The surface this binder covers is a patchwork of strands, a short helix and several loops, where prolines and other nonpolar side chains lie among a few charged ones. It belongs to an (S)-ureidoglycine aminohydrolase cupin domain-containing protein from the Terrabacteria group.

Target sequence: MASMIRRNFDNPEETRPVSAGMGQVELVNLDSGPVGRATFLPGWKWSDHVKPIAKTDSCMVQHVGYTVSGRIKVVMDDGEEAEFGPGDFGIIPPGHDAWVLGDEPYVFIDWQGMADYAKPKE

The binder was a 91-residue minibinder that met this surface with three helices.

Starting sequence: NLLNRRSKYGSKKENRKSKRLLAQYMEFMKKLEVKDLEALYKGDERILKVLQRLLAKMKPGSKHANRFQFYIFMFKTSMEALEQEIKKKKQ

This is the structural model for those sequences.
């Protein structure tokens, strides 16, 4: 018998600091899989702040998600570029770098990809 | 004693969350090698400089400026934690 599930990112099941405790990924678990809320501050850039942890040349995680607030620039390894802002749904395939634009924190909800995001390699 | 620091620019709730996040980040640092910790420090330093530059353009005492003061507090505290872990690992 299926039951309703309610989670709130204010009470995440896991939090992963990406940098300095304000760049963070908050995870909740649903029956359909994990969902993350990422919050990145102005000045954040994947290649500066996640690459030392992930140990890959670019982000190899696929993101499927929704931009709540702020703006982010994404550049794919093949040179394709896009900017995501409030209200945008998107898929960001593996093989990219990204950085926050402007002076507002970037907040993003991700239905895939956050389970292993910013974990140290073991 | 980094976990006992508070900022006047954060609410009680914000300071409590910051303390919890710093504790998690400090445990995470223990798993990293010196070169990775140094890379994270440089990254945090770049964010700190961006935050300070943006703060300098804001009206002193405004809500927006106070929020950035809290961010700066968090980054300075975290960078100190990184320095302590680097020293520990270098002996």
């Amino acid at each position: 018998m299926a039951s309703m599930i309610r989670r709130n990112f204010d009470n995440p099941e896991e939090t992963r600091p990406v940098s300095a405790g304000m760049g963070q990924v908050e995870l909740v678990n649903l029956d359909s899989g994990p969902v993350g809320r990422a919050t990145f501050l102005p000045g954040w850039k994947w290649s500066d702040h996640v690459k030392p942890i992930a140990k890959t040349d670019s982000c190899m995680v696929q993101h499927v998600g929704y931009t709540v607030s702020g703006r982010i620039k994404v550049v794919m390894d093949d040179g394709e570029e896009a900017e995501f802002g409030p209200g945008d749904f998107g898929i960001i395939p593996p093989g990219h770098d990204a950085w926050v634009l402007g002076d507002e924190p970037y907040v993003f909800i991700d239905w895939q990809g956050m389970a292993d995001y910013a974990k140290p390699k073991e | 004693n980094l976990l006992n620091r508070r900022s006047k620019y954060g609410s009680k709730k914000e300071n409590r969350k910051s303390k919890r996040l710093l504790a998690q980040y400090m445990e995470f640092m223990k798993k990293l090698e010196v070169k990775d910790l140094e890379a994270l420090y440089k990254g945090d330093e770049r964010i700190l400089k961006v935050l300070q530059r943006l703060l300098a353009k804001m009206k002193p005492g405004s809500k927006h400026a106070n929020r950035f003061q809290f961010y700066i507090f968090m980054f300075k505290t975290s960078m100190e934690a990184l320095e302590q872990e680097i020293k520990k690992k270098k002996q």

Each design was made from the best one so far, called the baseline, and compared with it. All structures and effects described here are computed predictions, untested by experiment.

## Design 1: Y25K

Predicted affinity for the target decreased after Y25K. The tyrosine, on the binder's first helix, had rested against target residues P17, S19 and A20. The variant could not be placed confidently, but a flexible, charged lysine probably covered these small residues less well than a broad ring.

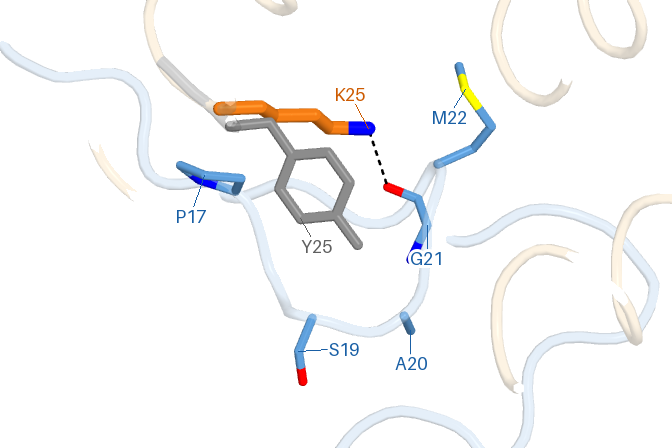
Y25K, with the old side chain in gray, the new one in orange, and target residues P17, S19, A20, G21 and M22 in blue. These views use one predicted model apiece and draw its polar contacts as dashes; the text goes by what most predictions agree on, which may be fewer bonds.

## Design 2: L51M

Compared with the baseline, the binder carrying L51M showed a loss of predicted affinity. This second-helix leucine had only grazed the target's P42, and methionine gave no reliable pose. So faint a contact does not explain the loss.

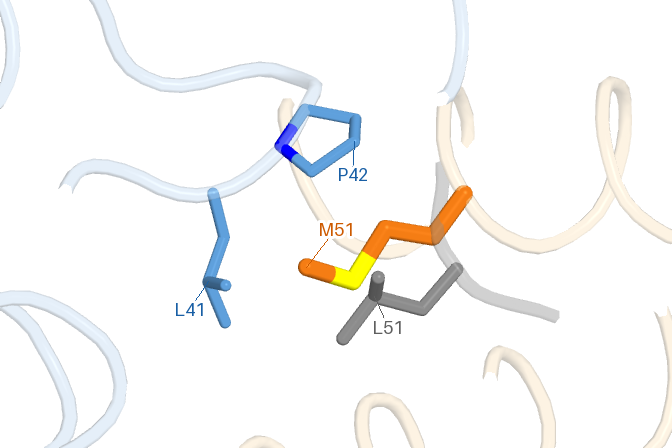
L51M beside target residues L41 and P42.

## Design 3: K17E

The K17E variant was dropped, as it was predicted to bind worse. On the first helix, K17 had formed a salt bridge with the target's E26. The new arrangement was uncertain, but two neighboring glutamates would likely repel each other.

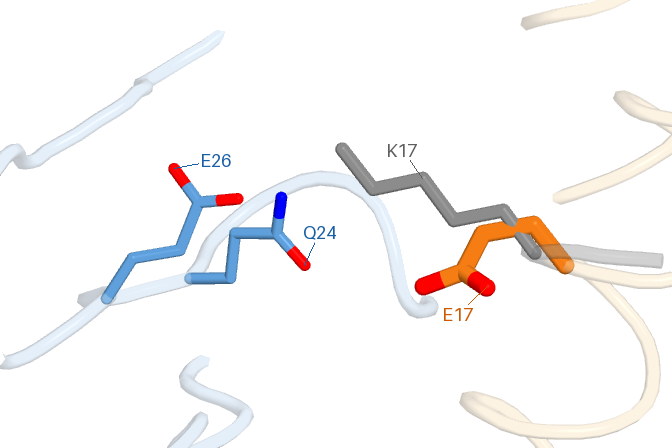
K17E near target residues Q24 and E26.

## Design 4: L51F/M74H/F75W

Modelled affinity fell after L51F/M74H/F75W. L51 had brushed the target's P42, while on the third helix M74 had touched target M22, and F75 had covered target A20, M22 and L41. The new rings may have fitted poorly, but there was no dependable pose, and no single change can be blamed.

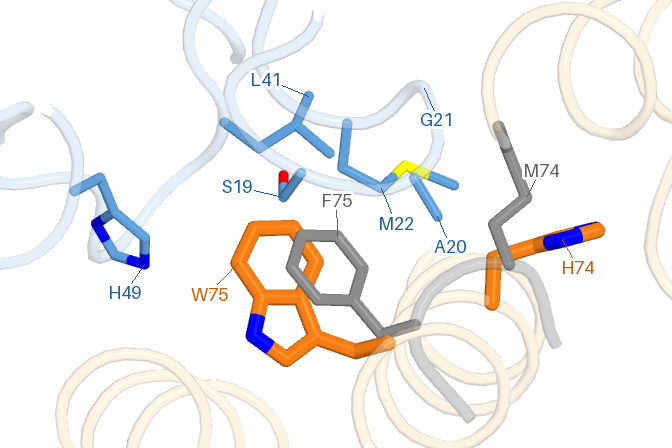
M74H and F75W with target residues including A20, M22 and L41.

## Design 5: M74T

Against the baseline, M74T showed essentially no change in predicted affinity, and it was not kept. Methionine had leaned on the target's M22, whereas the shorter threonine only just reached target G21. The binder's L21 and Q24 also gained contact with target P17, so the methionine's packing was apparently either dispensable or offset.

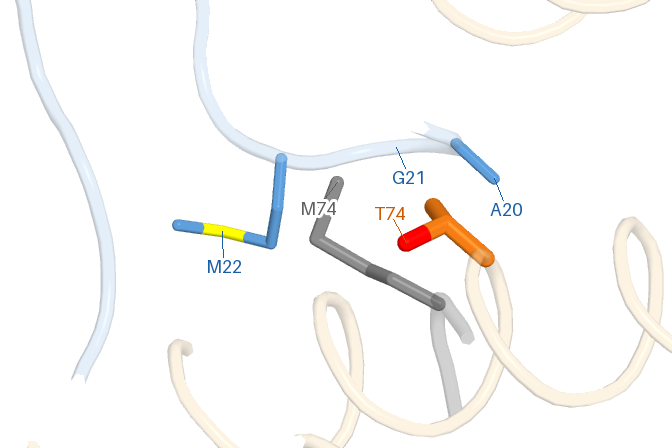
M74T beside target residues A20, G21 and M22.

## Design 6: R46Y

The R46Y variant was predicted to bind worse and was set aside. R46, on the second helix, had paired with the target's D48. Tyrosine had no well-defined placement, and its lack of a positive charge to continue that salt bridge plausibly explains the loss.

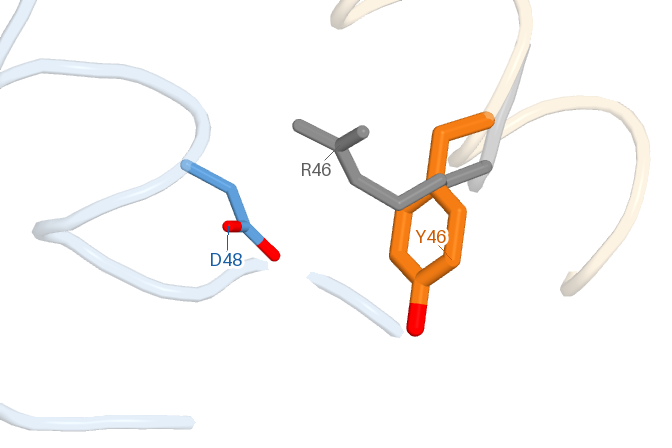
R46Y and the target's D48.

## Design 7: K17Y/L54H/H64N

Computed affinity dropped sharply after K17Y/L54H/H64N. K17 had bridged to the target's E26, while L54 on the second helix had pressed against target D103, which H64 on the third barely reached. With all three helices altered and no trustworthy pose, the cause remained unresolved.

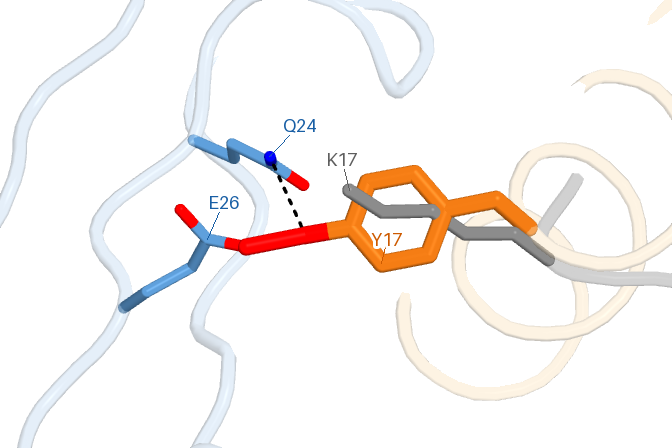
K17Y near target residues Q24 and E26.

## Design 8: Y25R/D36V/F75G

Relative to the baseline, Y25R/D36V/F75G showed a large loss of predicted affinity. It removed one ring from target P17, S19 and A20, another from target A20, M22 and L41, and the second-helix aspartate that paired with target K55. Any of these could have mattered, and the new contacts were uncertain.

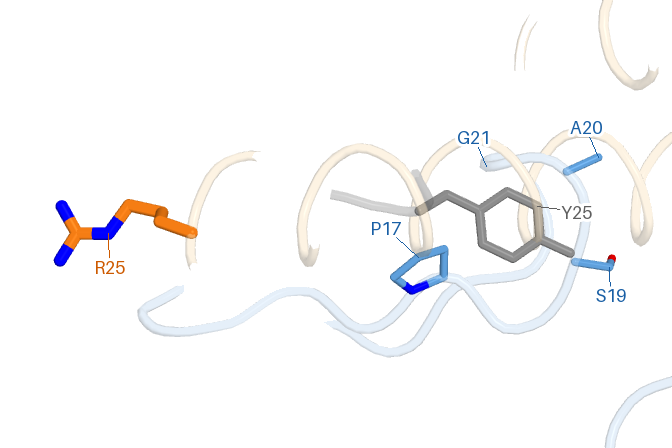
Y25R laid onto the baseline's pose, with target residues P17, S19, A20 and G21.

## Design 9: G43Y/M74V/F75L

The G43Y/M74V/F75L variant was dropped for weaker predicted binding. The binder's G43, on the second helix, had made a backbone hydrogen bond to target H49, and M74 and F75 had both met target M22. No clear pose emerged. Added bulk at the glycine or thinner packing from the third helix could have contributed.

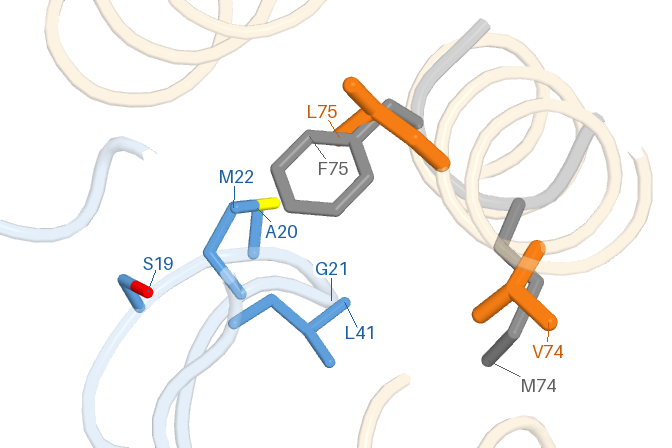
M74V and F75L with target residues including A20, M22 and L41.

## Design 10: L21G

Predicted affinity decreased following L21G. This first-helix leucine had lain across the target's strand residues T15 and Q24. The variant's pose was unsettled, but glycine has no side chain to supply that packing and may also have loosened the helix.

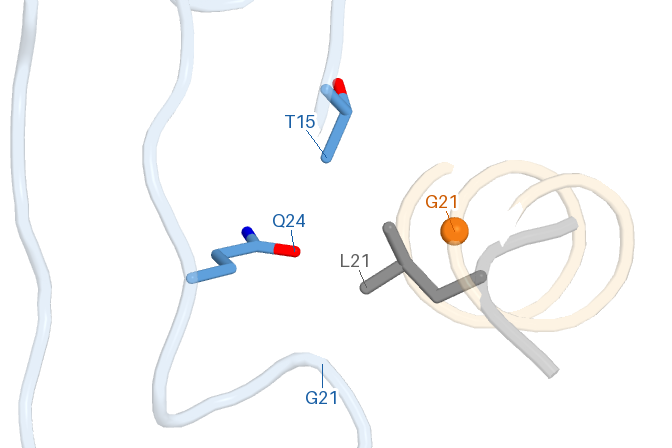
L21G with target residues T15, G21 and Q24.

## Design 11: A39F

The binder carrying A39F showed a large loss of modelled affinity against the baseline. The alanine's methyl group, on the second helix, had sat against the target's P52. A phenyl ring probably needed more room than this spot allowed, though no reliable structure confirmed a clash.

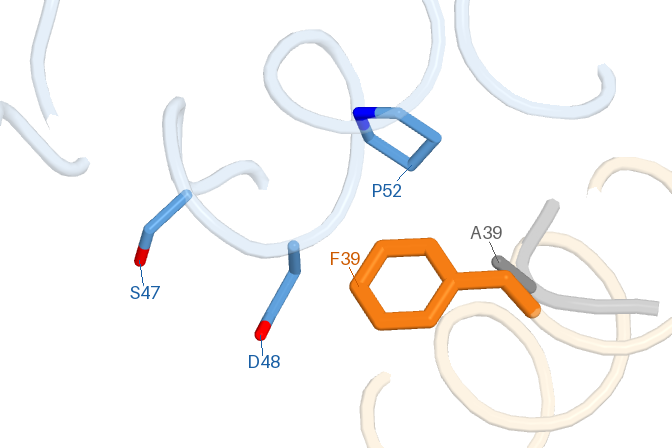
A39F beside target residues S47, D48 and P52.

## Design 12: K17N

The K17N variant was predicted to bind worse and was discarded. Short, neutral asparagine cannot reproduce lysine's salt bridge to the target's E26. Its own contacts could not be established, however, so whether the missing bridge caused the loss was unclear.

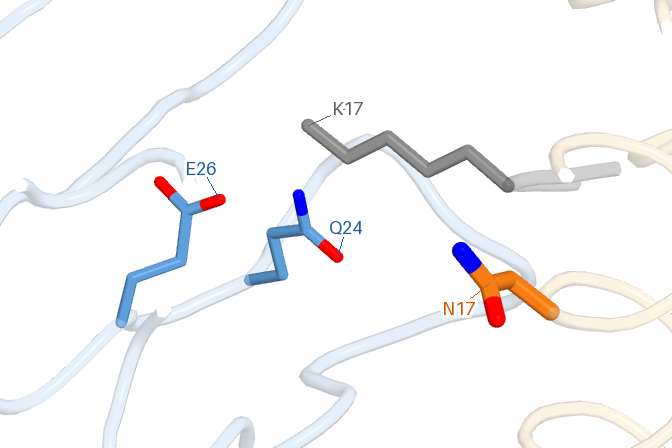
K17N near target residues Q24 and E26.

## Design 13: G43S

Computed affinity fell steeply after G43S, and the variant had no convincing pose. Serine could in principle keep glycine's backbone hydrogen bond to the target's H49. The loss therefore suggests that even a small side chain obstructed this close approach or disturbed the backbone's shape.

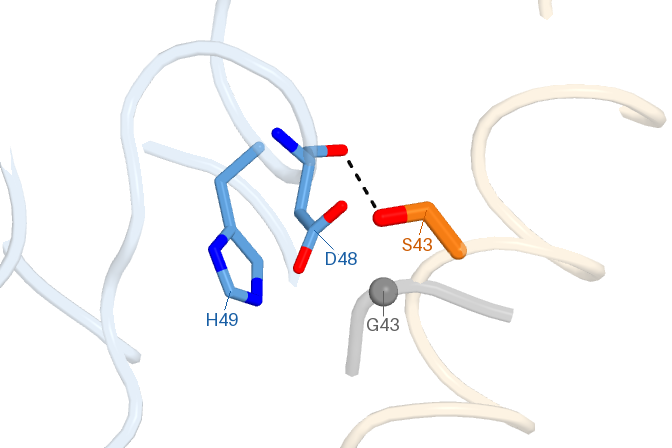
G43S beside target residues D48 and H49.

## Design 14: L40A

Compared with the baseline, L40A showed a large loss of predicted affinity. Leucine had reached from the second helix to the target's P52 and I53. Alanine was probably too short to span that gap, although its placement was uncertain.

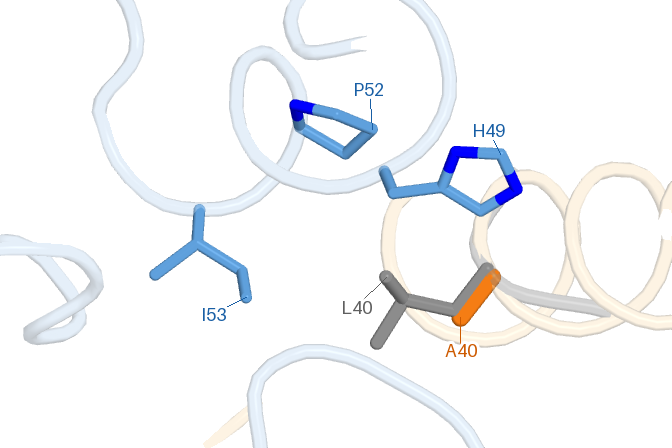
L40A laid onto the baseline's pose, with target residues H49, P52 and I53.

## Design 15: F70Y/M74Q/S78V

The F70Y/M74Q/S78V variant brought no clear gain or loss in predicted binding, so the baseline stood. Neither ring at binder position 70 touched the target steadily. Further along the third helix, Q74 kept the contact with target M22 and V78 the one with target A20, suggesting tolerance of both polar and nonpolar groups. The binder's L40 lost touch with target I53.

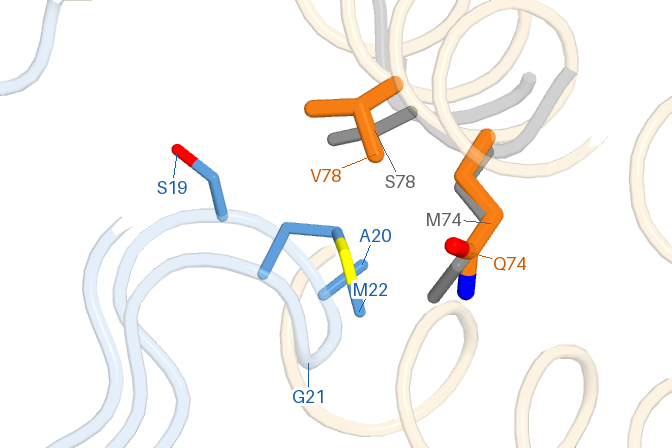
M74Q and S78V with target residues S19, A20, G21 and M22.

## Design 16: F28I

Predicted affinity increased greatly after F28I, and this design became the baseline. Like phenylalanine, the first-helix isoleucine met the target's I53 and P120. The differences lay nearby: the binder's Q24 gained a hydrogen bond to the backbone of target T15 and contact with target P17, while the binder's L32 reached target I53. The smaller hydrophobic side chain may have let its neighbors settle closer.

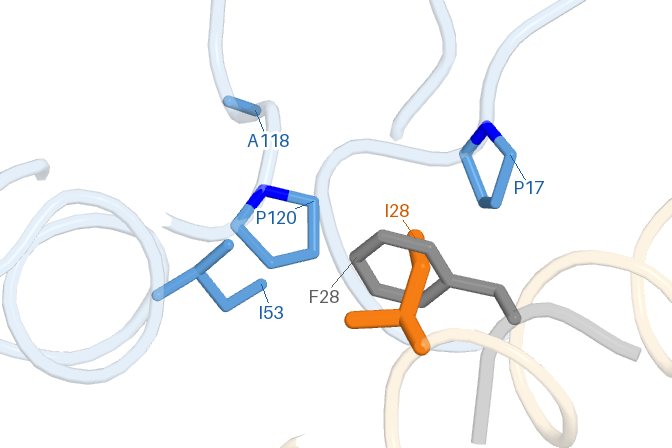
F28I among target residues P17, I53, A118 and P120.

## Design 17: L40E/H64K/F75N

Against the new baseline, L40E/H64K/F75N showed a gain in predicted affinity, and all three changes were carried forward. E40 lay against target H49, P52 and I53, as leucine had in that baseline, presumably using its carbon chain. H64 had lacked a steady partner, but K64 formed salt bridges with the target's acidic loop residues D103 and E104. N75 kept phenylalanine's contact with target A20 and gave up target L41.

Elsewhere, binder residues I28, R46 and F68 gained packing against target P17, D48 and D103 respectively, while the binder's L54 left target P42. The new salt bridges are an appealing explanation, but none of the changes was tried alone.

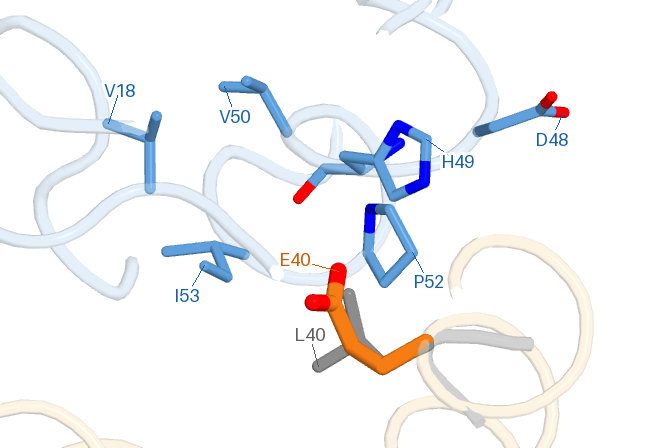
L40E with target residues including H49, P52 and I53.

## Design 18: K17A

The K17A variant was predicted to bind about as well as the baseline and was not kept. Alanine lost the salt bridge to target E26 and found no steady contact, while the binder's L21 gained contacts with target P17 and G21. The bridge thus seemed dispensable here. Earlier losses at this position may have reflected the particular replacements or the older baseline.

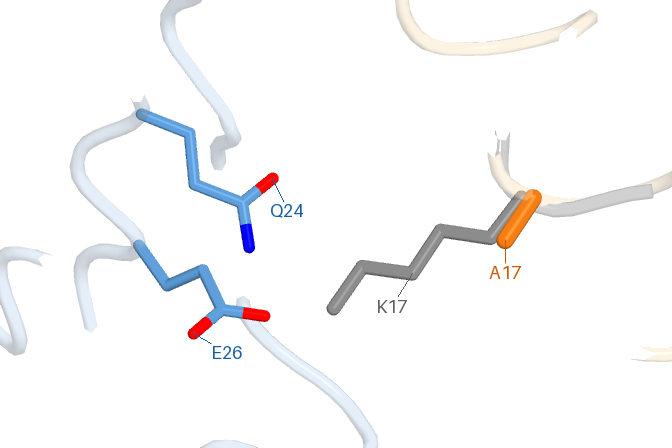
K17A near target residues Q24 and E26.

## Design 19: I47G

Modelled affinity rose greatly following I47G, and the change was kept. Isoleucine, on the second helix, had pressed against target G43, W44 and H49, whereas glycine only skimmed target M22, P42 and G43. Meanwhile, the binder's D44 gained a hydrogen bond to target S19, and its L51 and L21 reached target M22 and P17 respectively, though its E40 lost target H49. The isoleucine may have been propping the surfaces apart.

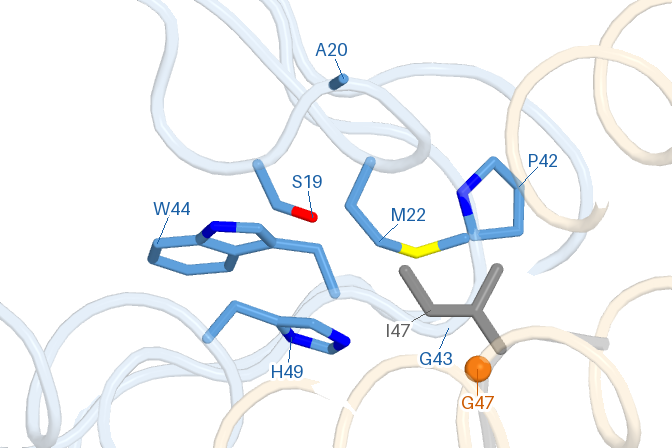
I47G with target residues including M22, P42, G43, W44 and H49.

## What this target wants

The best design overall carried F28I/L40E/I47G/H64K/F75N and was predicted, with a confidently modelled interface, to bind far better than the start.

Final sequence: NLLNRRSKYGSKKENRKSKRLLAQYMEIMKKLEVKDLEAEYKGDERGLKVLQRLLAKMKPGSKKANRFQFYIFMNKTSMEALEQEIKKKKQ

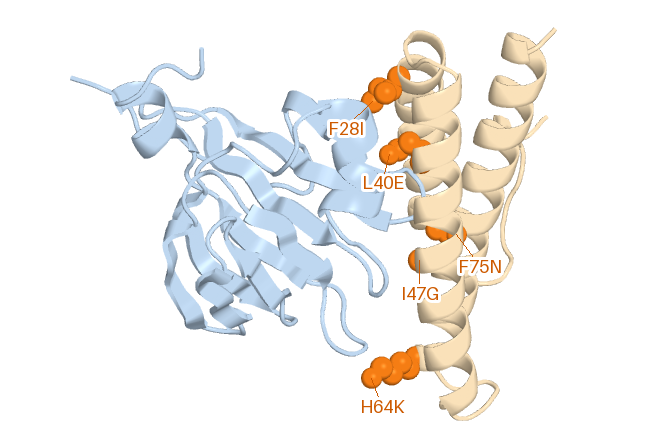
The final complex, with the target in pale blue, the binder in pale orange and side chains that differ from the start as orange spheres.

The predictions favor a close-fitting second helix, with alanine at binder position 39 and glycine at 43 and 47. Position 40 appears to need enough length to reach target P52 and I53, as leucine and glutamate both have. Leucine is preferred to methionine at 51. On the first helix, they favor leucine at 21, tyrosine at 25 and a compact hydrophobic isoleucine at 28, all gathered around target P17.

The favored design also matches charges, with binder D36 facing target K55, binder R46 facing target D48, and binder K64 facing target D103 and E104, although only R46 was changed alone. Binder positions 70, 74 and 78 look tolerant, and 75 did without its ring in the final combination.

The predictions argue against adding bulk at binder positions 39 or 43, cutting back 21 or 40, putting a positive charge at 25 or tyrosine at 46, and using glutamate or asparagine at 17. Both of the largest predicted gains came from smaller side chains, accompanied by new contacts from their neighbors.